Client: The target is the FlgN family protein from Spirochaeta thermophila, and its sequence is MADMLTMEELDARVALLRRLRDYLVKQRERLVDYLELLEREEEAITSEDVERLHIHVEMEHRILKDLFSLQRVIVPLKEMYRAMYPTGHREIEQLERSVGDLTRKAFAHNEENRKLLQLQMASLKERIEALRIPQFRKTLFASSQTSHSVDIFT
The binder is a minibinder of 87 residues, and its starting sequence is MSEETREFIESLRRQLRRIREDMEFLRELRAELERRAGGSGDPEARAIGALLDLRYAHSEYSLAYTESVLEYAEREAEREEREERRR

Backbone model:
Amino acid sequence: MADMLTMEELDARVALLRRLRDYLVKQRERLVDYLELLEREEEAITSEDVERLHIHVEMEHRILKDLFSLQRVIVPLKEMYRAMYPTGHREIEQLERSVGDLTRKAFAHNEENRKLLQLQMASLKERIEALRIPQFRKTLFASSQTSHSVDIFT
Amino acid sequence: MSEETREFIESLRRQLRRIREDMEFLRELRAELERRAGGSGDPEARAIGALLDLRYAHSEYSLAYTESVLEYAEREAEREEREERRR
């Protein structure tokens, strides 16, 4: 059977375990960062501070990209881990449980956010429709760079 | 596949449809805002745009993570069905 390991094979298995652990720790950290960002999100929304809102958008995009990148590495590492440790490893199982709990919290928040979004959609639509930015003003400035023959103030 | 697993998968599929519908509506509002006020610098238009962008970014996260969870759940369900057929 292939259960007899050389020192090199044992070292490789330990290295795999360390890699998986390190990536799971990073995944947990990114999920904590995401949840902390979500906790401050309502204040940013209420302020309607454009710069603060743009910072939140950028941070959410960054966290999402990081989580996708981590997932692409973690999935194959977990497959190898299951083959090598069929009964599991305590530290890895604890990390996976913690990541799972944080993921469920993020799901609960996402559902809450969807409800808030539904309440806001009609309000945002009405605010857009109430905007009074004359098309003439935009057209006039663009046309003054090119000869526009319209006498819009007569 | 257990009844609980089937119900979970269907719940995720419903969530994905709702998220996609919300994102489409947000895109429509964002496009209308650009038509009415794009490039104007109007403070109200800028505030509305920032709010729409934040809601869309949050929906992008929800979509990506819900898709990932569904993919995993479907893969696990397929594995369980294969094992049941072999036993």
């Amino acid at each position: 059977m292939a259960d007899m390991l050389t020192m090199e094979e044992l070292d490789a298995r330990v290295a795999l375990l360390r890699r998986l652990r390190d990536y799971l720790v990073k995944q947990r950290e990114r999920l904590v960062d995401y949840l902390e960002l979500l906790e401050r999100e309502e204040e940013a929304i209420t302020s309607e501070d454009v710069e603060r809102l743009h910072i939140h958008v950028e941070m959410e995009h960054r966290i999402l990209k990081d989580l996708f990148s981590l997932q692409r590495v973690i999935v194959p590492l977990k497959e190898m881990y299951r083959a090598m440790y069929p009964t599991g490893h305590r530290e890895i199982e604890q990390l996976e449980r913690s990541v799972g709990d944080l993921t469920r919290k993020a799901f609960a928040h996402n559902e809450e956010n969807r409800k808030l979004l539904q309440l806001q959609m009609a309000s945002l639509k009405e605010r857009i429709e109430a905007l009074r930015i004359p098309q003439f003003r935009k057209t006039l400035f663009a046309s003054s760079q090119t000869s526009h023959s319209v006498d819009i103030f007569t | 596949m257990s009844e609980e697993t089937r119900e979970f998968i269907e719940s995720l599929r419903r969530q994905l449809r709702r998220i996609r519908e919300d994102m489409e509506f947000l895109r429509e509002l964002r496009a209308e805002l650009e038509r009415r006020a794009g490039g104007s610098g109007d403070p109200e238009a800028r505030a509305i745009g920032a709010l729409l962008d934040l809601r869309y970014a949050h929906s992008e996260y929800s979509l990506a993570y819900t898709e990932s969870v569904l993919e995993y759940a479907e893969r696990e369900a397929e594995r369980e069905e294969r094992e049941e057929r072999r036993r």

Consultant: Every structure here is a computed model, and every change in binding is a prediction, not a measurement.

Client: Start with Y65I, in the binder's second helix. True or false: compared with the running best, which is still the starting design, it changes binding to the target very little.

Consultant: True; predicted binding stays about level, so the starting design remains the running best. Y65 rests against L31 and L67 of the target. I65 keeps no steady contact there, while the binder's H58 picks up an H-bond to target E41. The isoleucine is still greasy but smaller and without a ring. Since losing both contacts costs nothing in the prediction, the tyrosine is probably contributing little in this pose.

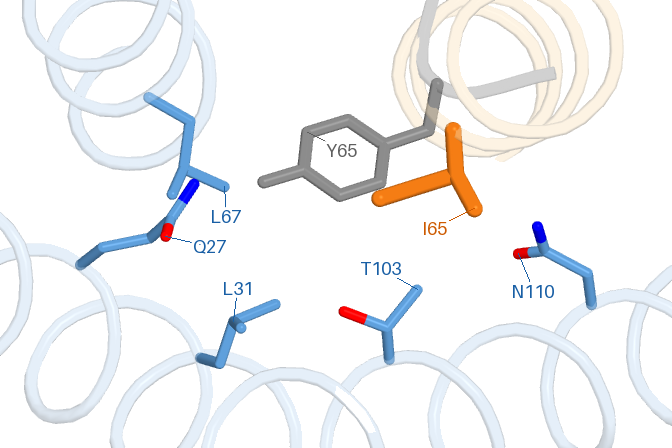
Y65I, with the old side chain in gray, the new one in orange and target residues, including L31 and L67, in blue. The close-ups each come from a single predicted structure, whose polar contacts are dashed; only those that persist from model to model count as bonds in the text.

Client: Now L29F, in the first helix. If the running best acquires it, which direction does binding move?

Consultant: Upward, most likely: the prediction is a plain improvement, and L29F is carried forward. L29 touches K125 and I128 of the target. F29 keeps both and adds M121, so the larger, flat ring probably covers more of this greasy stretch. Elsewhere, the binder's S11 and R14 both engage target E111, though D22 loses its H-bond to Q118.

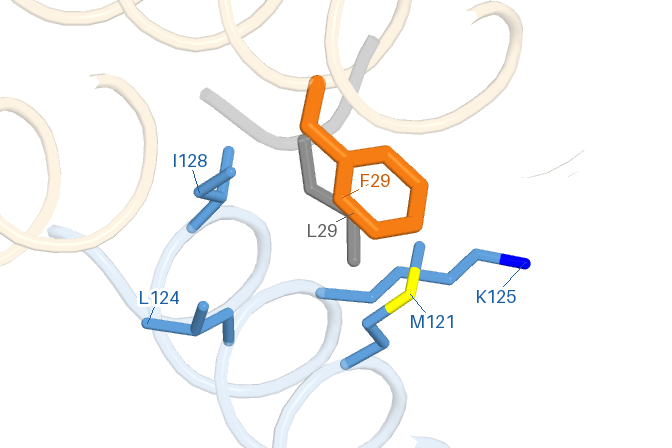
L29F beside target residues M121, L124, K125 and I128.

Client: On that design, determine whether binding rises with R18K+R55K, one mutation in each helix.

Consultant: No, it is predicted to stay flat, and neither mutation is kept. R18 has a salt bridge with target E111 and also lies against R114, a like charge. K18 retains only a faint contact with R114. R55 touches L117; K55 keeps that, adds L124 and makes an H-bond to the backbone of I45. Both swaps preserve positive charge, which may be why so little changes, but the trial can't separate them.

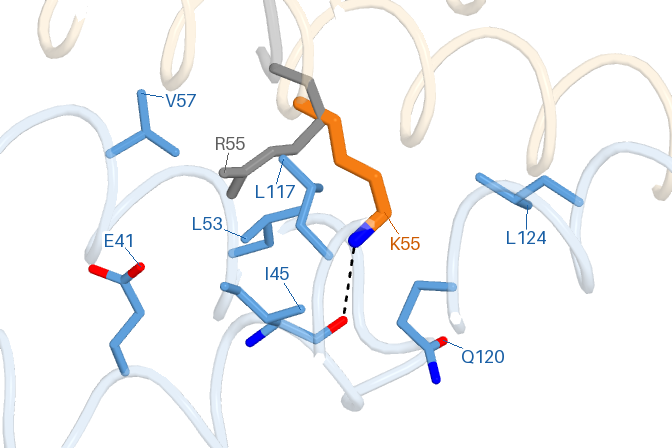
R55K, one of the two mutations, near target residues including I45, L117 and L124.

Client: What's the verdict on S11A, near the start of the first helix?

Consultant: Unfavourable, with plainly weaker predicted binding; S11 stays. The serine H-bonds to target E111, and alanine, having no polar group, makes no steady contact. That loss may contribute, but it can't be the whole story: R18K+R55K also loses this H-bond and is predicted to hold level.

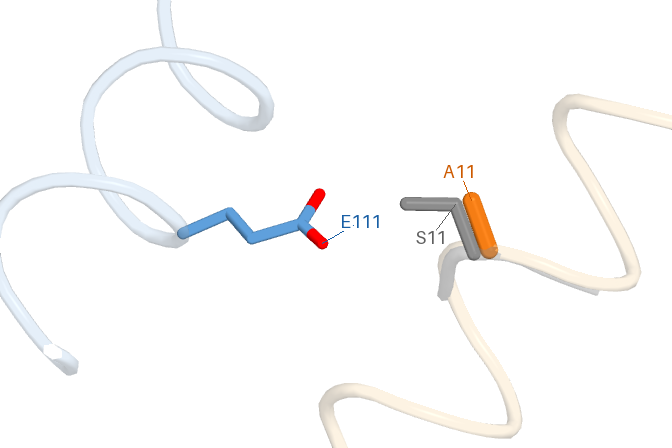
S11A beside target residue E111.

Client: True or false: compared with the running best, R18E+F29L changes binding very little.

Consultant: False; binding deteriorates, and by a large margin in the prediction. The running best is unchanged. R18 gives up its salt bridge with E111, and E18 finds no steady partner. L29 keeps K125 and I128 but loses M121. The modelled pose also shifts, and the binder's F8 leaves R104 and F107. Placing a negative charge near E111 is a likely handicap, but the pair doesn't show how much of the loss belongs to each mutation.

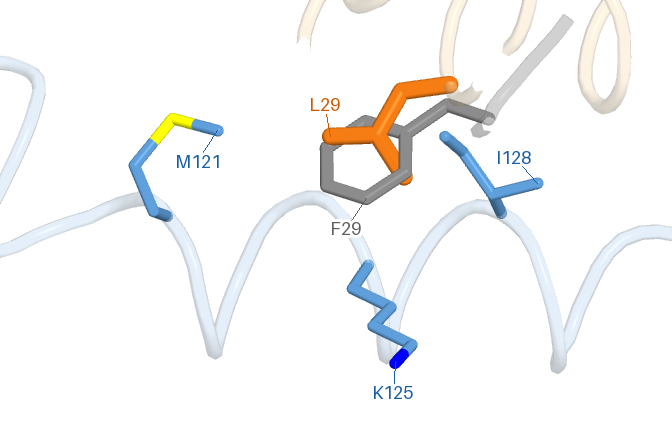
F29L, one of the two mutations, with target residues M121, K125 and I128.

Client: Suppose the running best acquires L51A+Y65K, both in the second helix. Which direction does binding move?

Consultant: Downward, most likely, and plainly so; both mutations are left out. L51 reaches V50, L53 and L124 of the target, while A51 keeps only L124. In this background Y65 touches L64, L67 and F107, whereas K65 sits by V57 and H61 in a shifted pose. Replacing greasy bulk with a small side chain and a charged one plausibly hurts, though their shares can't be divided.

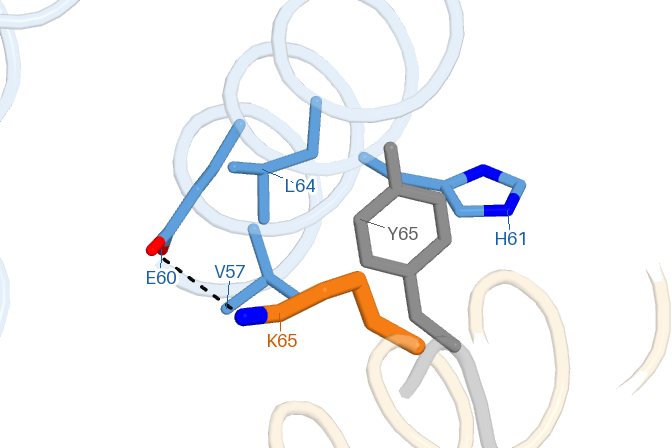
Y65K in the new pose, with the old binder laid onto it and target residues V57, E60, H61 and L64 drawn.

Client: Determine whether binding rises after Q15G, in the first helix.

Consultant: No, it falls a long way in the prediction, and Q15 is retained. The glutamine lies against target E111 and H-bonds to the backbone of F107. With G15, the model no longer settles on a reliable placement of the binder, so the new contacts can't be read. Glycine has no side chain to replace those contacts and also tends to loosen helices; either effect could be at work.

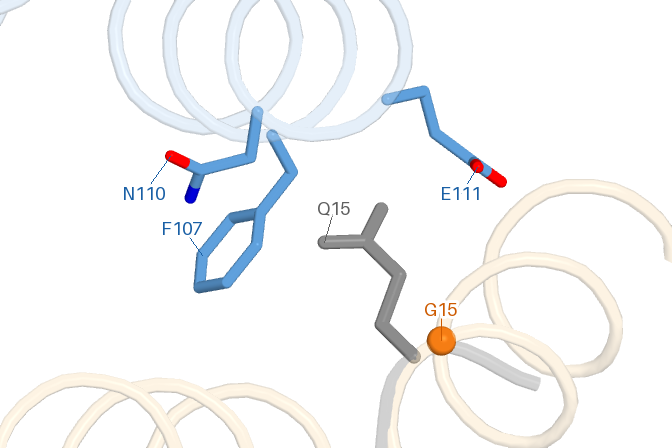
Q15G laid onto the earlier design's pose, with target residues F107, N110 and E111.

Client: What's the verdict on L12I, one helical turn closer to the start?

Consultant: Unfavourable, with plainly weaker binding predicted, so L12 stays. Both leucine and isoleucine rest on target F107, and they are alike in size and greasiness. The variant does lose the contacts that S11 and R14 make with E111. Whether that accounts for the drop is unclear; the local contact alone doesn't explain it.

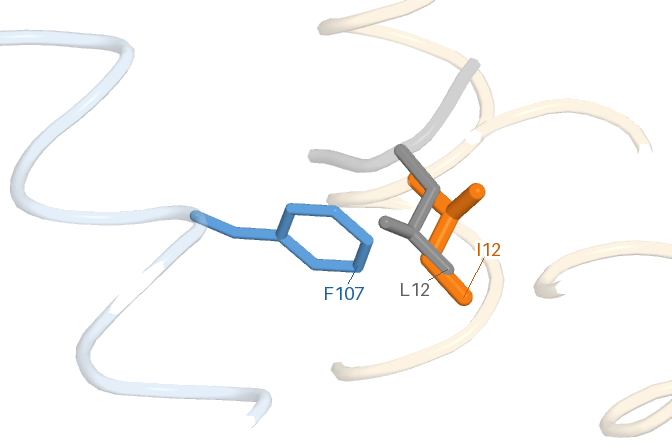
L12I against target residue F107.

Client: Back to position 65, with Y65F this time. True or false: it changes binding very little compared with the running best.

Consultant: False; binding improves plainly in the prediction, and Y65F joins L29F in the new running best. Y65 touches L64, L67 and F107. F65 keeps L64 and F107 and adds Y34 and A106. Removing the hydroxyl while keeping the ring probably suits this mostly greasy pocket. Isoleucine also removes the hydroxyl, but it gives up the ring, and its prediction is flat. The gain comes even though S11 and R14 lose their contacts with E111.

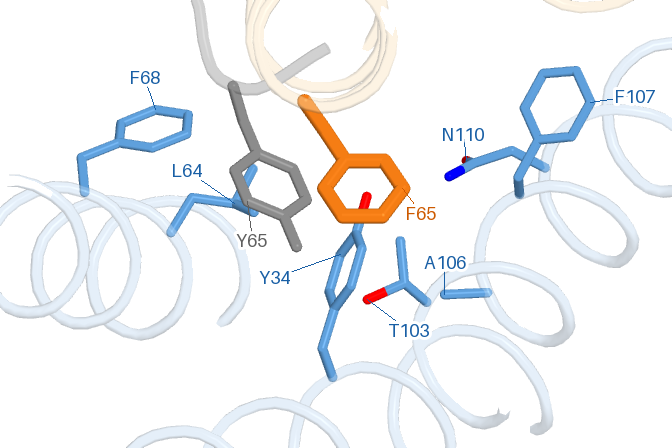
Y65F among target residues including Y34, L64, A106 and F107.

Client: If the running best now acquires L54E, in the second helix, which direction does binding move?

Consultant: Probably nowhere; the prediction stays flat, and L54 remains. Leucine and glutamate both lie against L53 and H54 of the target, and E54 adds an H-bond to H54. That polar contact may offset the loss of a greasy side chain, leaving no net gain.

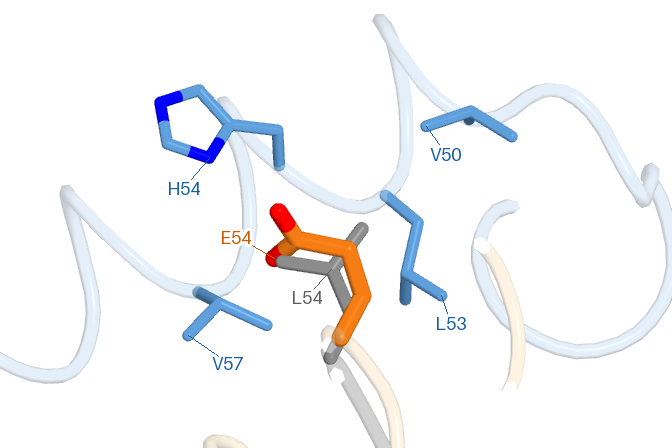
L54E near target residues V50, L53, H54 and V57.

Client: Determine whether binding rises after D22S, in the first helix.

Consultant: No, it falls by a large margin in the prediction, and D22 is kept. The aspartate has a salt bridge with target R114 and touches M121. S22 carries no charge and only grazes R114, Q118 and M121. Losing the charge pairing is the likeliest reason. Several contacts from the second helix also go, including those of L51 and L52 with L124.

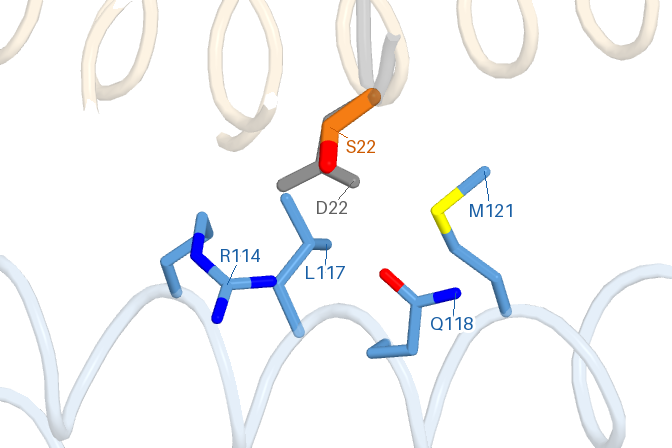
D22S with target residues R114, L117, Q118 and M121.

Client: What's the verdict on R18E, now without a partner mutation?

Consultant: Unfavourable; predicted binding is plainly weaker, and R18 stays. This is surprising from the contacts. R18 sits against R114 with like charges close together, whereas E18 forms a salt bridge with R114. R14 also regains its salt bridge with E111, while S62 loses an H-bond to N110. The contacts don't explain the drop. An attractive new charge pair is evidently no guarantee of a better prediction.

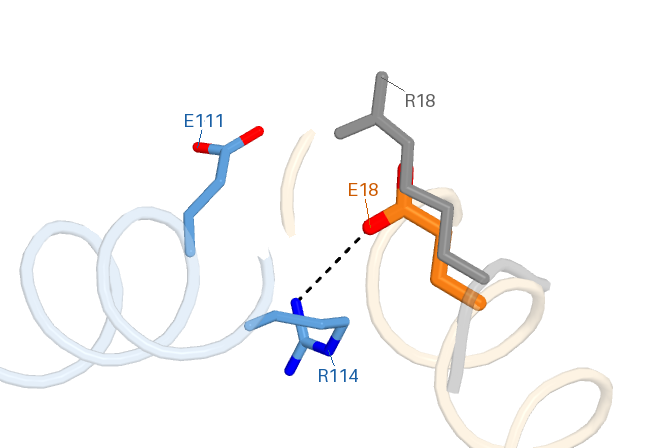
R18E between target residues E111 and R114.

Client: True or false: compared with the running best, A64R, in the second helix, changes binding very little.

Consultant: True; the prediction is level, and A64 stays. Both alanine and arginine touch target F68. The longer, charged side chain gains no new target contact of its own, which fits a neutral result. This position appears to tolerate the change without rewarding it.

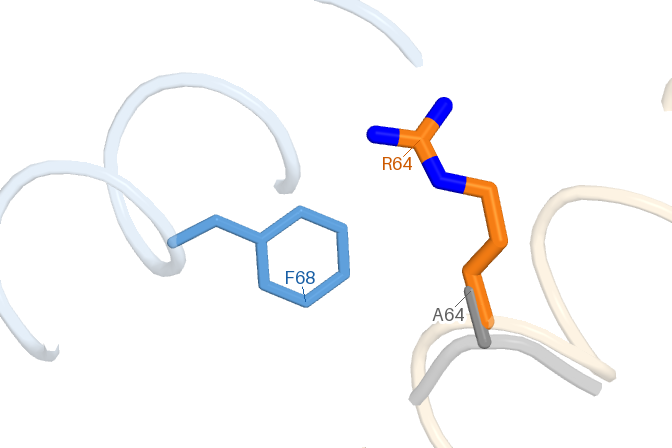
A64R beside target residue F68.

Client: Suppose the running best acquires A47H+R55Y, both in the second helix. Which direction does binding move?

Consultant: Upward, most likely, with a plain predicted gain; both mutations are carried forward. A47 has only a glancing contact with R127, while H47 touches E48 and H-bonds to it. R55 touches L117 and Q120, with an H-bond to Q120. Y55 gives up that bond but reaches I45, L53, L117, Q120 and L124. An aromatic ring probably suits this largely greasy surface better than a charged chain, but the trial doesn't show which mutation earns the gain.

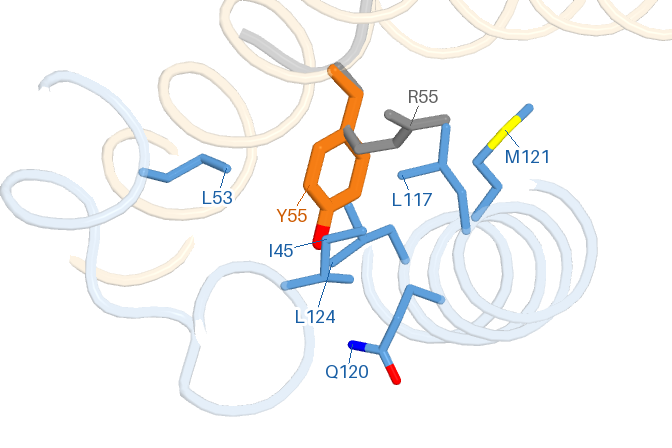
R55Y, one of the two mutations, among target residues including I45, L53, L117 and L124.

Client: On this new running best, determine whether binding rises with F8I+L12Q, both in the first helix.

Consultant: No, it falls by a large margin in the prediction, and neither mutation is kept. F8 lies against R104 and F107, and L12 against F107. I8 and Q12 have no steady target contact, the pose shifts, and Q15 loses F107 and E111. Giving up a ring and a greasy side chain beside F107 likely weakens this end of the helix, though the two effects remain tangled.

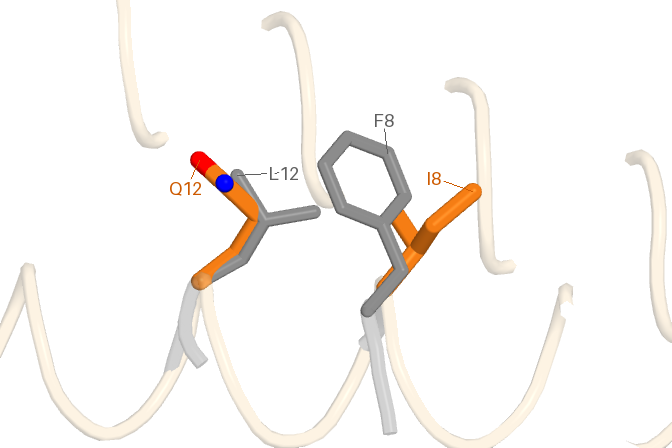
F8I+L12Q in the new pose, with the old binder laid onto it and no target residue close enough to be drawn.

Client: What's the verdict on Y55D?

Consultant: Unfavourable, with far weaker binding predicted; Y55 stays. D55 makes a salt bridge with R114 but loses the tyrosine's contacts with I45, L53, L117, Q120 and L124, and the modelled pose is different. A small, charged side chain is probably a poor substitute for a ring on this greasy surface, even with a charge partner.

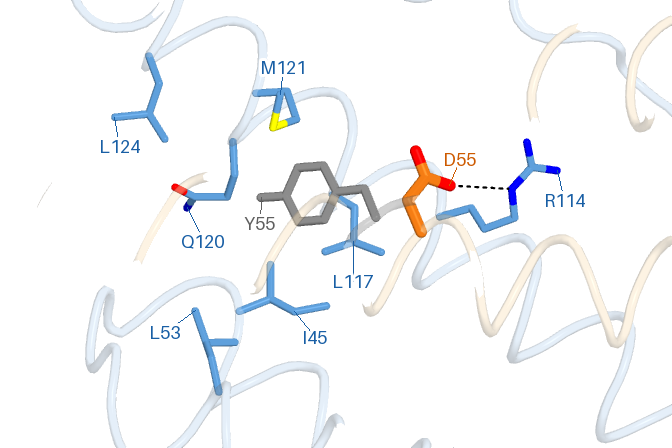
Y55D with target residues including I45, L53, R114, L117 and L124.

Client: True or false: compared with the running best, E76D, late in the second helix, changes binding very little.

Consultant: True; predicted binding is unchanged, and E76 remains. The glutamate has a salt bridge with target R82, while the shorter aspartate hardly meets it. Charge is preserved but reach is not. The flat result suggests that this salt bridge matters little to the prediction.

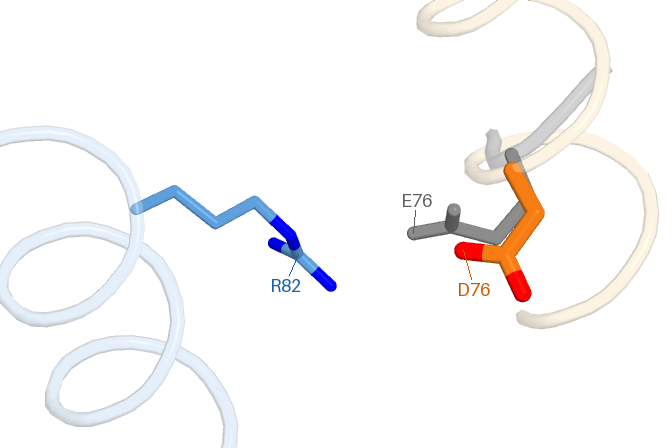
E76D beside target residue R82.

Client: Which design is the overall best?

Consultant: The one carrying L29F, Y65F, A47H and R55Y, predicted to bind far better than the starting design. Its sequence is MSEETREFIESLRRQLRRIREDMEFLREFRAELERRAGGSGDPEARHIGALLDLYYAHSEYSLAFTESVLEYAEREAEREEREERRR

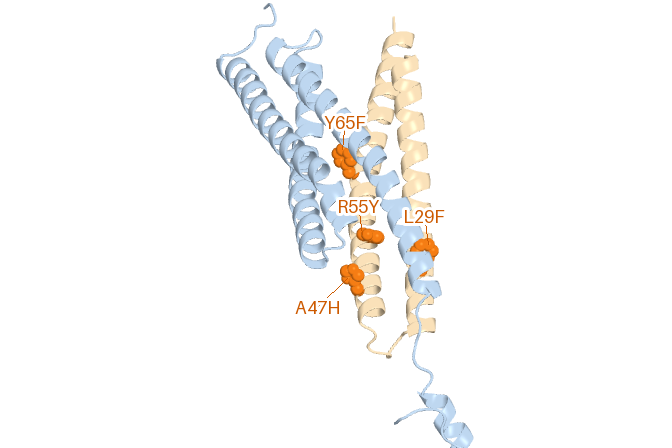
The whole final complex, with the target in pale blue, the binder in pale orange and the side chains that differ from the start as orange spheres.

Client: What does this target want from a binder?

Consultant: The predictions favor two helices that present greasy and aromatic side chains, with a few well-placed polar ones. In the first helix, L12 belongs against F107, and F8 probably does too, although it is only tested alongside L12Q. F29 suits M121 and K125 better than leucine does. D22 should keep its negative charge for R114, and Q15 should not become glycine. S11 is worth keeping, though its H-bond to E111 isn't the full reason.

In the second helix, position 65 favors phenylalanine near Y34, L64, A106 and F107. Position 55 favors a broad aromatic over aspartate; tyrosine's own share of the gain is uncertain because it arrives with A47H. L51 probably needs its bulk, but that is also tested only in company.

Avoid glutamate at position 18, where arginine is favored and lysine looks tolerable. Don't add acids merely because R114 is nearby: D22 helps, but E18 and D55 both pair with R114 in designs predicted to be weaker. Positions 54, 64 and 76 tolerate the changes tried, so they offer room for adjustment rather than an evident route to tighter predicted binding.